Mutational analysis of a minibinder against a PepSY domain-containing protein

The starting design was a 76-residue, largely helical minibinder, modelled across the strands and adjoining loops of a PepSY domain-containing protein from Alphaproteobacteria. All structures and binding effects were computed, not measured, and may be mistaken.

Target sequence: MKRLLSLAAALTLTACSPATEPPAQPTQKPPESPPAAVDLPEGVRAAAIAAIPGLTIAEFERKEREGRVYYDVEGTRPDGSEVELDLLQEGEAYKVVEIQRDIDWTTAPDLVRATVKGLTPVRVIESTQTDASVIYELFAAGKPEKPSLEVRWKDGKADVLKEEWPH

Starting binder sequence: RDRYLRGPRRLYERLERKLGERRLDEFLARLRARHPRRAAQVARLYAGLDEEYYVSGIINFFKTRGHRAEIEAALR

Co-folded model of the target and the binder:
């Protein structure tokens, strides 16, 4: 049985009145922000540049450890060498608590190099601490995941550390 | 304890995504050719690990030794 579809085309158009504007609030643009360097808090940026004049900041990472907020800031000195700073948030202030860079072993102090026996490191990280001591982190061949030896340089003295230096 | 490995891996993934495997290989070959002593140091440091750790290690080692501009140019 076929139905004849007679088009009773009395389509009651519902023309919206001109007052059908969307809600007064504009559509928010997508929430994704640009990469890390542009989102770095200004206080952190200022403290990092104060510690290393001429630093160009490339990226950062915010971390929380034991209820404290830290910022790891990576950048480049004016001479093109790279550096990483750790900053601790103390209320509205930010304190640089560590400065790290990769170095050639031959540029370490003579006494530091003389203290090390039985290891020819293939990577060396220099880590400057808040108490003006410097920790040299030495990596052995095939062991990139952590230092095989650490040497503390403070007050003109070099000491091989028996336990991993806390960071 | 991957404090020293995670950053290089993220950088490797960004470069591979941007360049693709073929162009990444060509970039790494040019980088090693320009800096053979550093490339040898990285190969010794990462000896015995998976290739992606070795590639990440090359990139990070050159970044941390003042060759960031070459790497950043490749990312653009």
């Amino acid at each position: 049985m076929k139905r004849l579809l007679s088009l009773a085309a009395a389509l009651t158009l519902t023309a919206c009145s001109p007052a059908t504007e969307p809600p007064a609030q504009p559509t928010q643009k997508p929430p994704e922000s640009p990469p890390a360097a542009v989102d770095l808090p200004e206080g952190v940026r200022a403290a990092a540049i104060a510690a290393i004049p001429g630093l160009t900041i490339a990226e950062f990472e915010r971390k929380e450890r034991e209820g404290r907020v830290y910022y790891d800031v990576e950048g480049t000195r004016p001479d093109g060498s790279e550096v990483e700073l750790d900053l601790l948030q103390e209320g509205e202030a930010y304190k640089v608590v560590e400065i790290q860079r990769d170095i050639d072993w031959t540029t370490a102090p003579d006494l530091v190099r003389a203290t090390v026996k039985g290891l020819t490191p293939v990577r060396v990280i220099e880590s400057t601490q808040t108490d003006a001591s410097v920790i040299y982190e030495l990596f052995a061949a095939g062991k990139p995941e952590k230092p095989s030896l650490e040497v503390r340089w403070k007050d003109g003295k070099a000491d091989v550390l028996k336990e991993e230096w806390p960071h | 304890r991957d404090r020293y490995l995670r950053g290089p891996r993220r950088l490797y993934e960004r470069l591979e995504r941007k360049l693709g495997e073929r162009r990444l290989d060509e970039f790494l070959a040019r980088l090693r050719a320009r800096h053979p002593r550093r490339a040898a140091q990285v190969a010794r440091l990462y000896a015995g690990l998976d290739e992606e750790y070795y590639v990440s290690g090359i990139i990070n080692f050159f970044k941390t030794r003042g060759h960031r501009a070459e790497i950043e140019a490749a990312l653009r």

Binder Arg44, Leu45 and Tyr46 lay against the target around Val122 and the Gly142 to Pro144 loop, with binder Tyr4 nearby on target Phe139. Binder Lys63, Arg65 and Arg68 formed salt bridges with target Glu74, Asp104 and Glu82, respectively. Every mutation was in the binder, and each variant was compared with its parent, the best design up to that point.

Leu45 to Val was combined with Phe61 to Leu. Leu45, in helix 3, rested against target Val122, Arg123 and Pro144, with backbone hydrogen bonds to Gly142 and Lys143, while Phe61, in helix 4, grazed target Val122. With these mutations, binding would probably be compromised. The variant could not be placed reliably on the target. The smaller side chains may have filled the interface less well, but their effects were not separated.

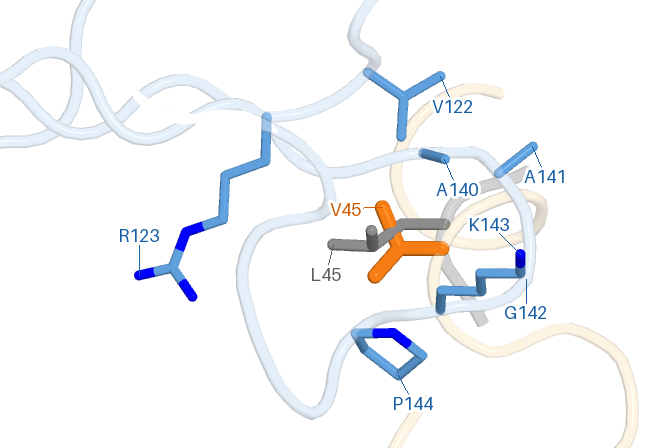
Leu45 to Val, laid onto the parent's pose near target Val122, Arg123 and Pro144, with the old side chain gray, the new one orange and target residues blue. Throughout, dashed lines are the polar contacts of just the one model drawn; the text goes by what most predictions agree on, which may be fewer bonds.

Ala47 to Pro altered a loop residue in slight contact with target Gly142. The prediction was a regression from the parent. No dependable pose emerged, although proline may have strained the backbone beside the hydrogen-bonded binder residues 44 and 45.

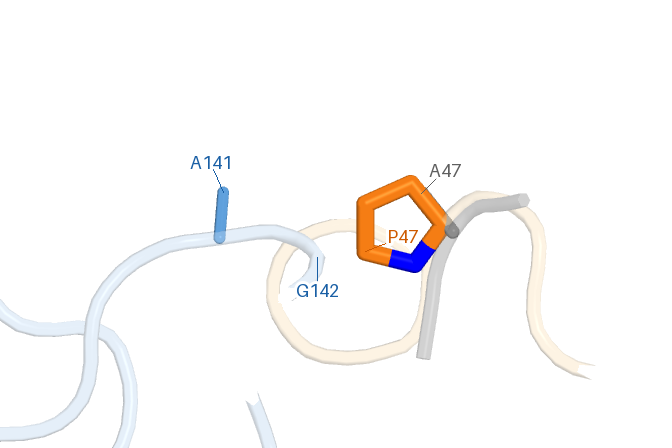
Ala47 to Pro, laid onto the parent's pose beside target Ala141 and Gly142.

Leu49 to Ala shortened a loop side chain that leaned on target Pro144. Predicted affinity was raised, and the variant became the parent. Alanine still reached Pro144. In a shifted pose, binder Arg68 gained contact with target Ala58 and a salt bridge to Glu74, while other contacts lapsed, including that of binder Arg38 with target Asp104. The smaller residue may have let the binder settle more favorably.

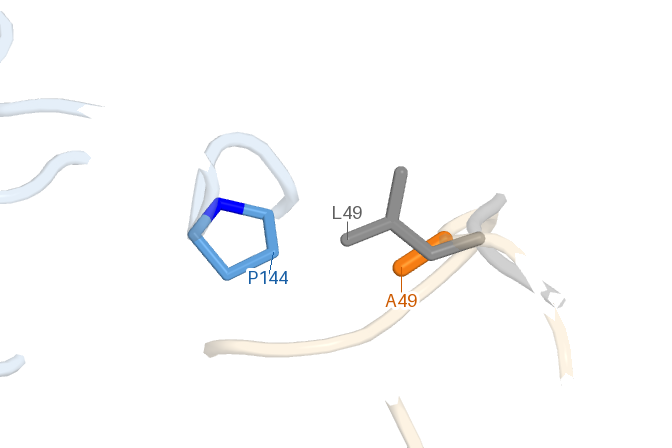
Leu49 to Ala beside target Pro144, with the old binder laid onto the new pose.

Arg3 to Leu replaced a loop residue that, in this parent, touched and hydrogen-bonded to target His167. The variant was probably the weaker binder. The pose shifted and leucine found no lasting partner, suggesting that the reach or polarity of arginine mattered.

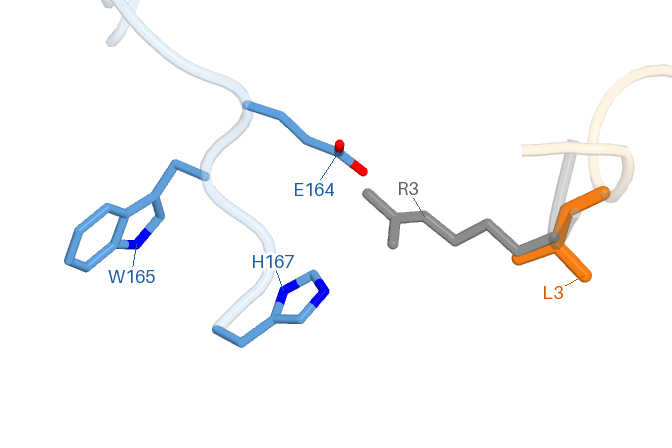
Arg3 to Leu near target Glu164, Trp165 and His167.

Leu45 to Asp changed the residue seated against target Val122, Arg123 and Pro144. With this mutation, binding would probably be severely compromised. In a different pose, aspartate kept the contact with target Val122 and the backbone bond to Gly142 but lost Arg123 and Pro144. A short, charged group presumably suited this site poorly, and a need for nonpolar bulk would also fit the earlier valine variant.

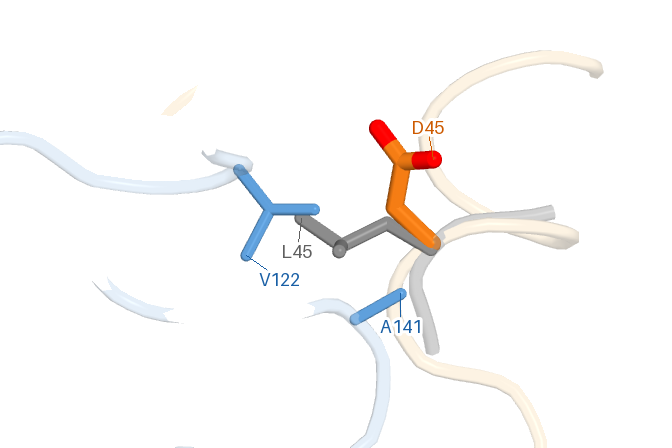
Leu45 to Asp near target Val122 and Ala141, with the old binder laid onto the new pose.

Tyr46 to Met was paired with Arg68 to His. Tyr46 touched target Pro144, and Arg68, in helix 5, lay against target Ala58 and formed salt bridges with Glu59, Glu74 and Glu82. The computed result was a large regression. The pose shifted, with methionine still on target Pro144 and histidine meeting only Gly80. Loss of the salt bridges was a plausible cause, though neither mutation was tested alone.

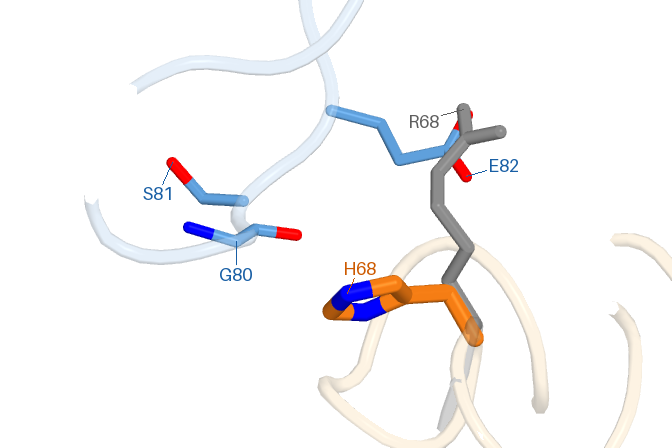
Arg68 to His near target Gly80, Ser81 and Glu82, with the old binder laid onto the new pose.

Arg22 to Met affected a helix 2 residue with no persistent target contact. Predicted affinity was sharply lowered. Methionine also had no steady partner, but the pose shifted and binder Arg10 lost a salt bridge to target Glu61. The contacts did not explain so large an effect.

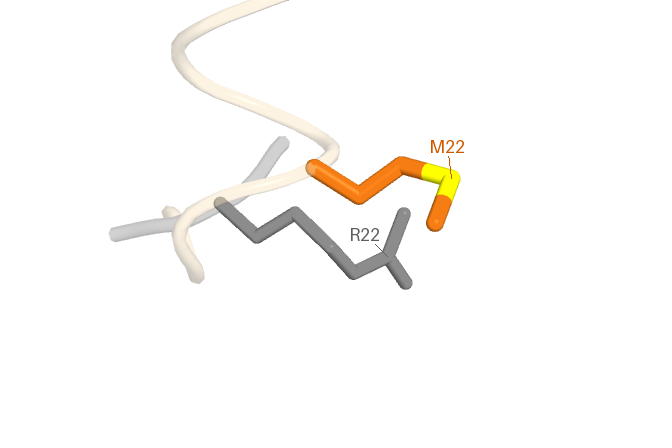
Arg22 to Met, with the old binder laid onto the new pose and no target residue close enough to draw.

Val55 to Ser changed a helix 4 position that did not steadily engage the target. The variant was probably the stronger binder and was carried forward. Serine made no stable contact either. As the pose shifted, binder Arg3 gained a hydrogen bond to target Gln100, while binder Arg3 and Arg68 lost some packing. Any benefit was presumably indirect.

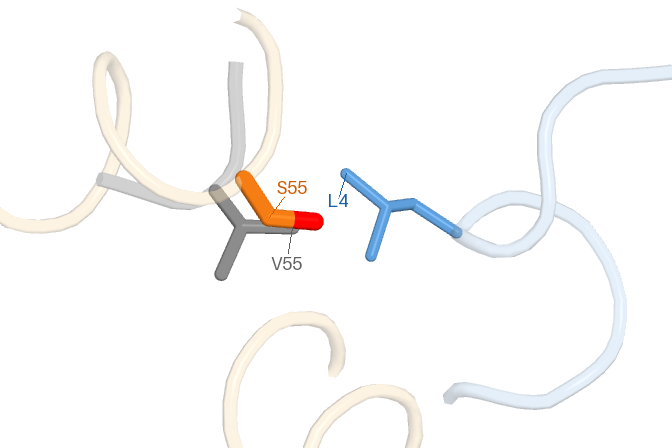
Val55 to Ser, shown with target Leu4.

Thr64 to Arg lengthened a helix 4 residue that lay against target Asp102. With this mutation, binding would probably be improved, and it was retained. In a shifted pose, arginine formed salt bridges with target Glu84 and Asp102 and a hydrogen bond to Gln100, which binder Arg3 gave up. Pairing with the acidic residues apparently outweighed the nearby positive charge of target Arg123.

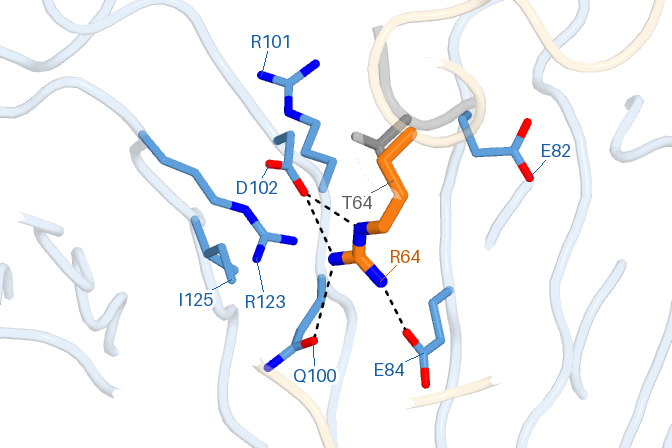
Thr64 to Arg among target Glu84, Gln100, Asp102 and Arg123.

Glu16 to Arg was combined with Arg38 to Glu. Glu16, in helix 1, had no regular target partner, whereas Arg38, in helix 3, was again paired with target Asp104. The prediction was an improvement on the parent, and both mutations were kept. Neither new residue held a target contact, but binder Leu45 reached target Phe139, and binder Tyr53 replaced Ala49 against target Pro144. This repacking may have helped, although neither mutation could be credited individually.

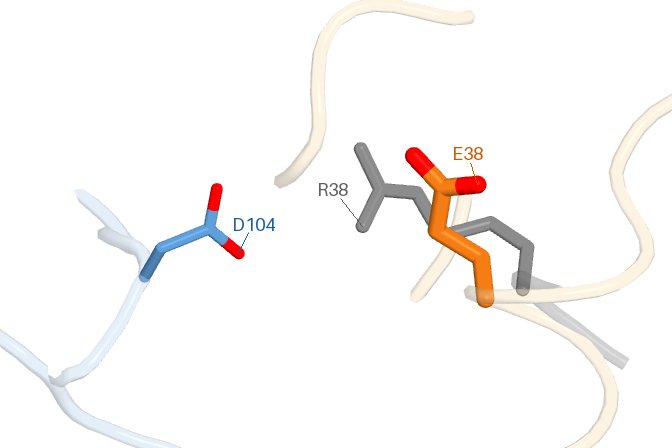
Arg38 to Glu near target Asp104.

Asn60 to Glu altered a helix 4 residue that only brushed target Arg123. Predicted affinity was essentially unchanged, and the parent was kept. Glutamate formed no lasting pair with Arg123, and a new salt bridge between binder Lys63 and target Glu59 brought no evident advantage.

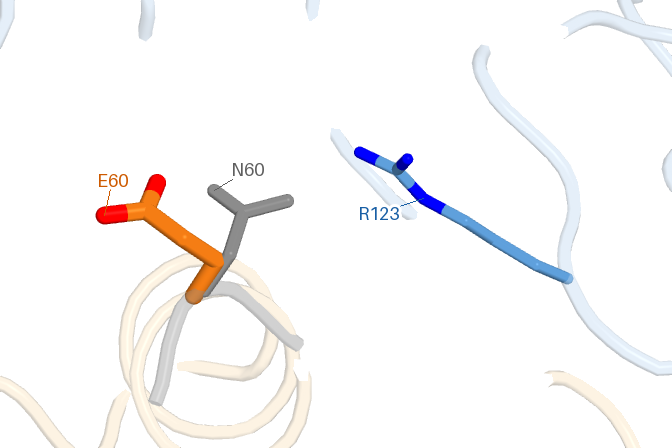
Asn60 to Glu near target Arg123.

Gly66 to Lys was paired with Arg68 to Tyr. Gly66, in a loop, skimmed target Gly80 and Glu82, while Arg68 bridged to target Glu59, Glu74 and Glu82. The variant was probably the weaker binder. Lysine touched target Asp79, tyrosine lay against Thr76 and Glu82, and binder Lys63 switched from target Glu74 to Glu82. These contacts seemingly did not make up for the arginine's salt bridges, though replacing glycine may also have carried a cost.

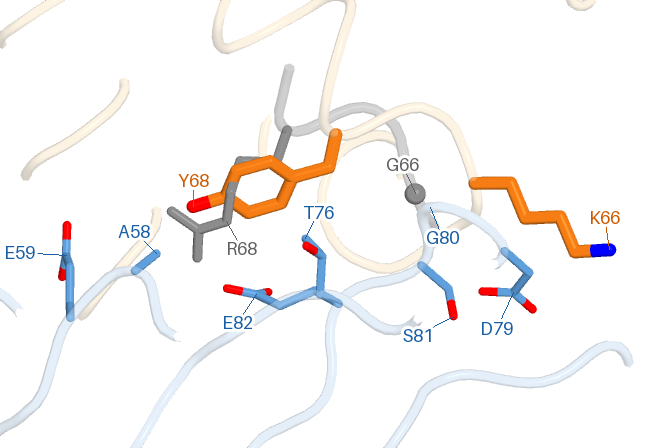
Arg68 to Tyr and Gly66 to Lys near target Glu59, Thr76, Asp79 and Glu82.

Ala47 to Asn accompanied Arg65 to Phe. Ala47 lightly touched target Gly142, while Arg65, in helix 4, hydrogen-bonded to the backbone of target Asp102, contacted Ile103 and paired with Asp104. With both mutations, binding would probably be greatly compromised. Asparagine remained marginally in touch with Gly142, and phenylalanine merely rested on Asp102. Loss of the arginine's polar interactions was the likelier cause, but it was not isolated.

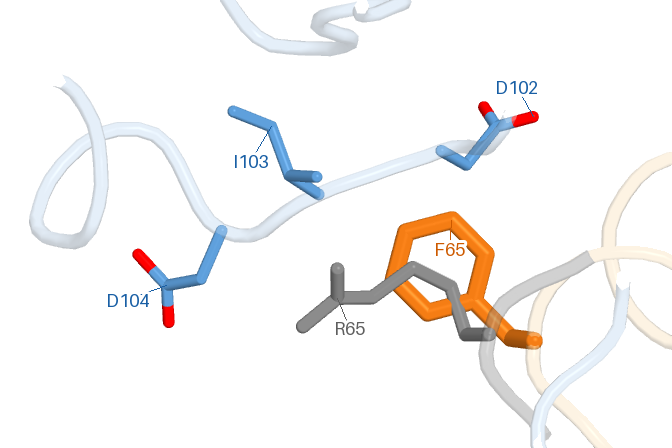
Arg65 to Phe beside target Asp102, Ile103 and Asp104.

Tyr4 to Trp and Leu5 to Asp changed the N-terminal loop, where Tyr4 lay against target Phe139, Lys146 and Pro147, and Leu5 had no steady partner. The prediction was no appreciable change, so the parent stood. Tryptophan kept those contacts and added hydrogen bonds with target Arg123 and Glu137, while aspartate grazed Glu145. Either aromatic residue may fit this site, or the two mutations may have offset each other.

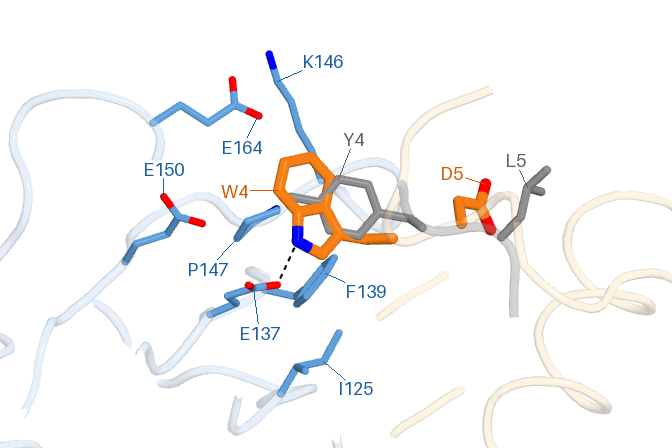
Tyr4 to Trp and Leu5 to Asp near target Glu137, Phe139, Lys146 and Pro147.

Phe61 to Trp was combined with Arg68 to Tyr. Phe61 now rested on target Arg123, and Arg68 held its salt bridges to target Glu59, Glu74 and Glu82. Predicted affinity was lowered. Tryptophan stayed on Arg123, tyrosine offered only a hydrogen bond to Glu59, and binder Leu45 lost target Phe139. As in the other variants at position 68, the missing positive charge was a likely contributor.

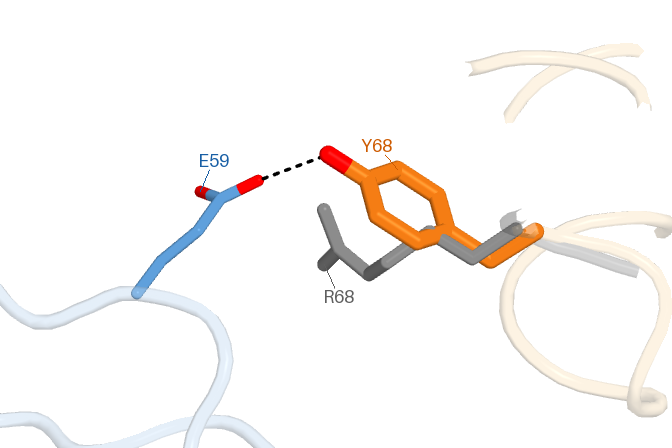
Arg68 to Tyr beside target Glu59, with the old binder laid onto the new pose.

The best design overall carried Glu16 to Arg, Arg38 to Glu, Leu49 to Ala, Val55 to Ser and Thr64 to Arg. It was predicted to bind far better than the starting design, and its interface was modelled with confidence.

Final binder sequence: RDRYLRGPRRLYERLRRKLGERRLDEFLARLRARHPREAAQVARLYAGADEEYYSSGIINFFKRRGHRAEIEAALR

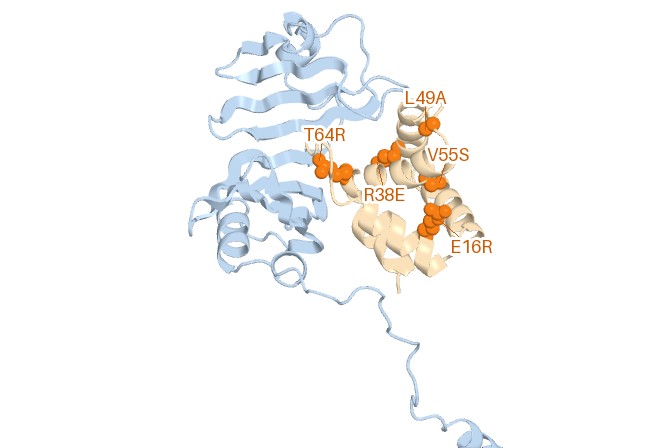
The final complex, with the target pale blue, the binder pale orange and side chains that differ from the start as orange spheres.

The predictions favored long, positively charged side chains facing the target's acidic surface. Binder Lys63 paired with target Glu74, binder Arg64 with Glu84 and Asp102, binder Arg37 and Arg65 with Asp104, and binder Arg68 with Glu59, Glu74 and Glu82. They also favored leucine at binder position 45, against target Val122, Arg123, Phe139 and Pro144, with its backbone bonded to the target loop. Aromatic residues completed this patch, with binder Tyr4 on target Phe139, binder Tyr46 and Tyr53 on Pro144, and binder Phe61 on Arg123. Small residues were preferred at binder positions 49 and 55. The predictions disfavored aspartate at binder position 45, proline at 47, and nonpolar replacements for Arg3 and Arg22. They likewise disfavored every variant that gave up binder Arg65 or Arg68, although each of those carried a second mutation.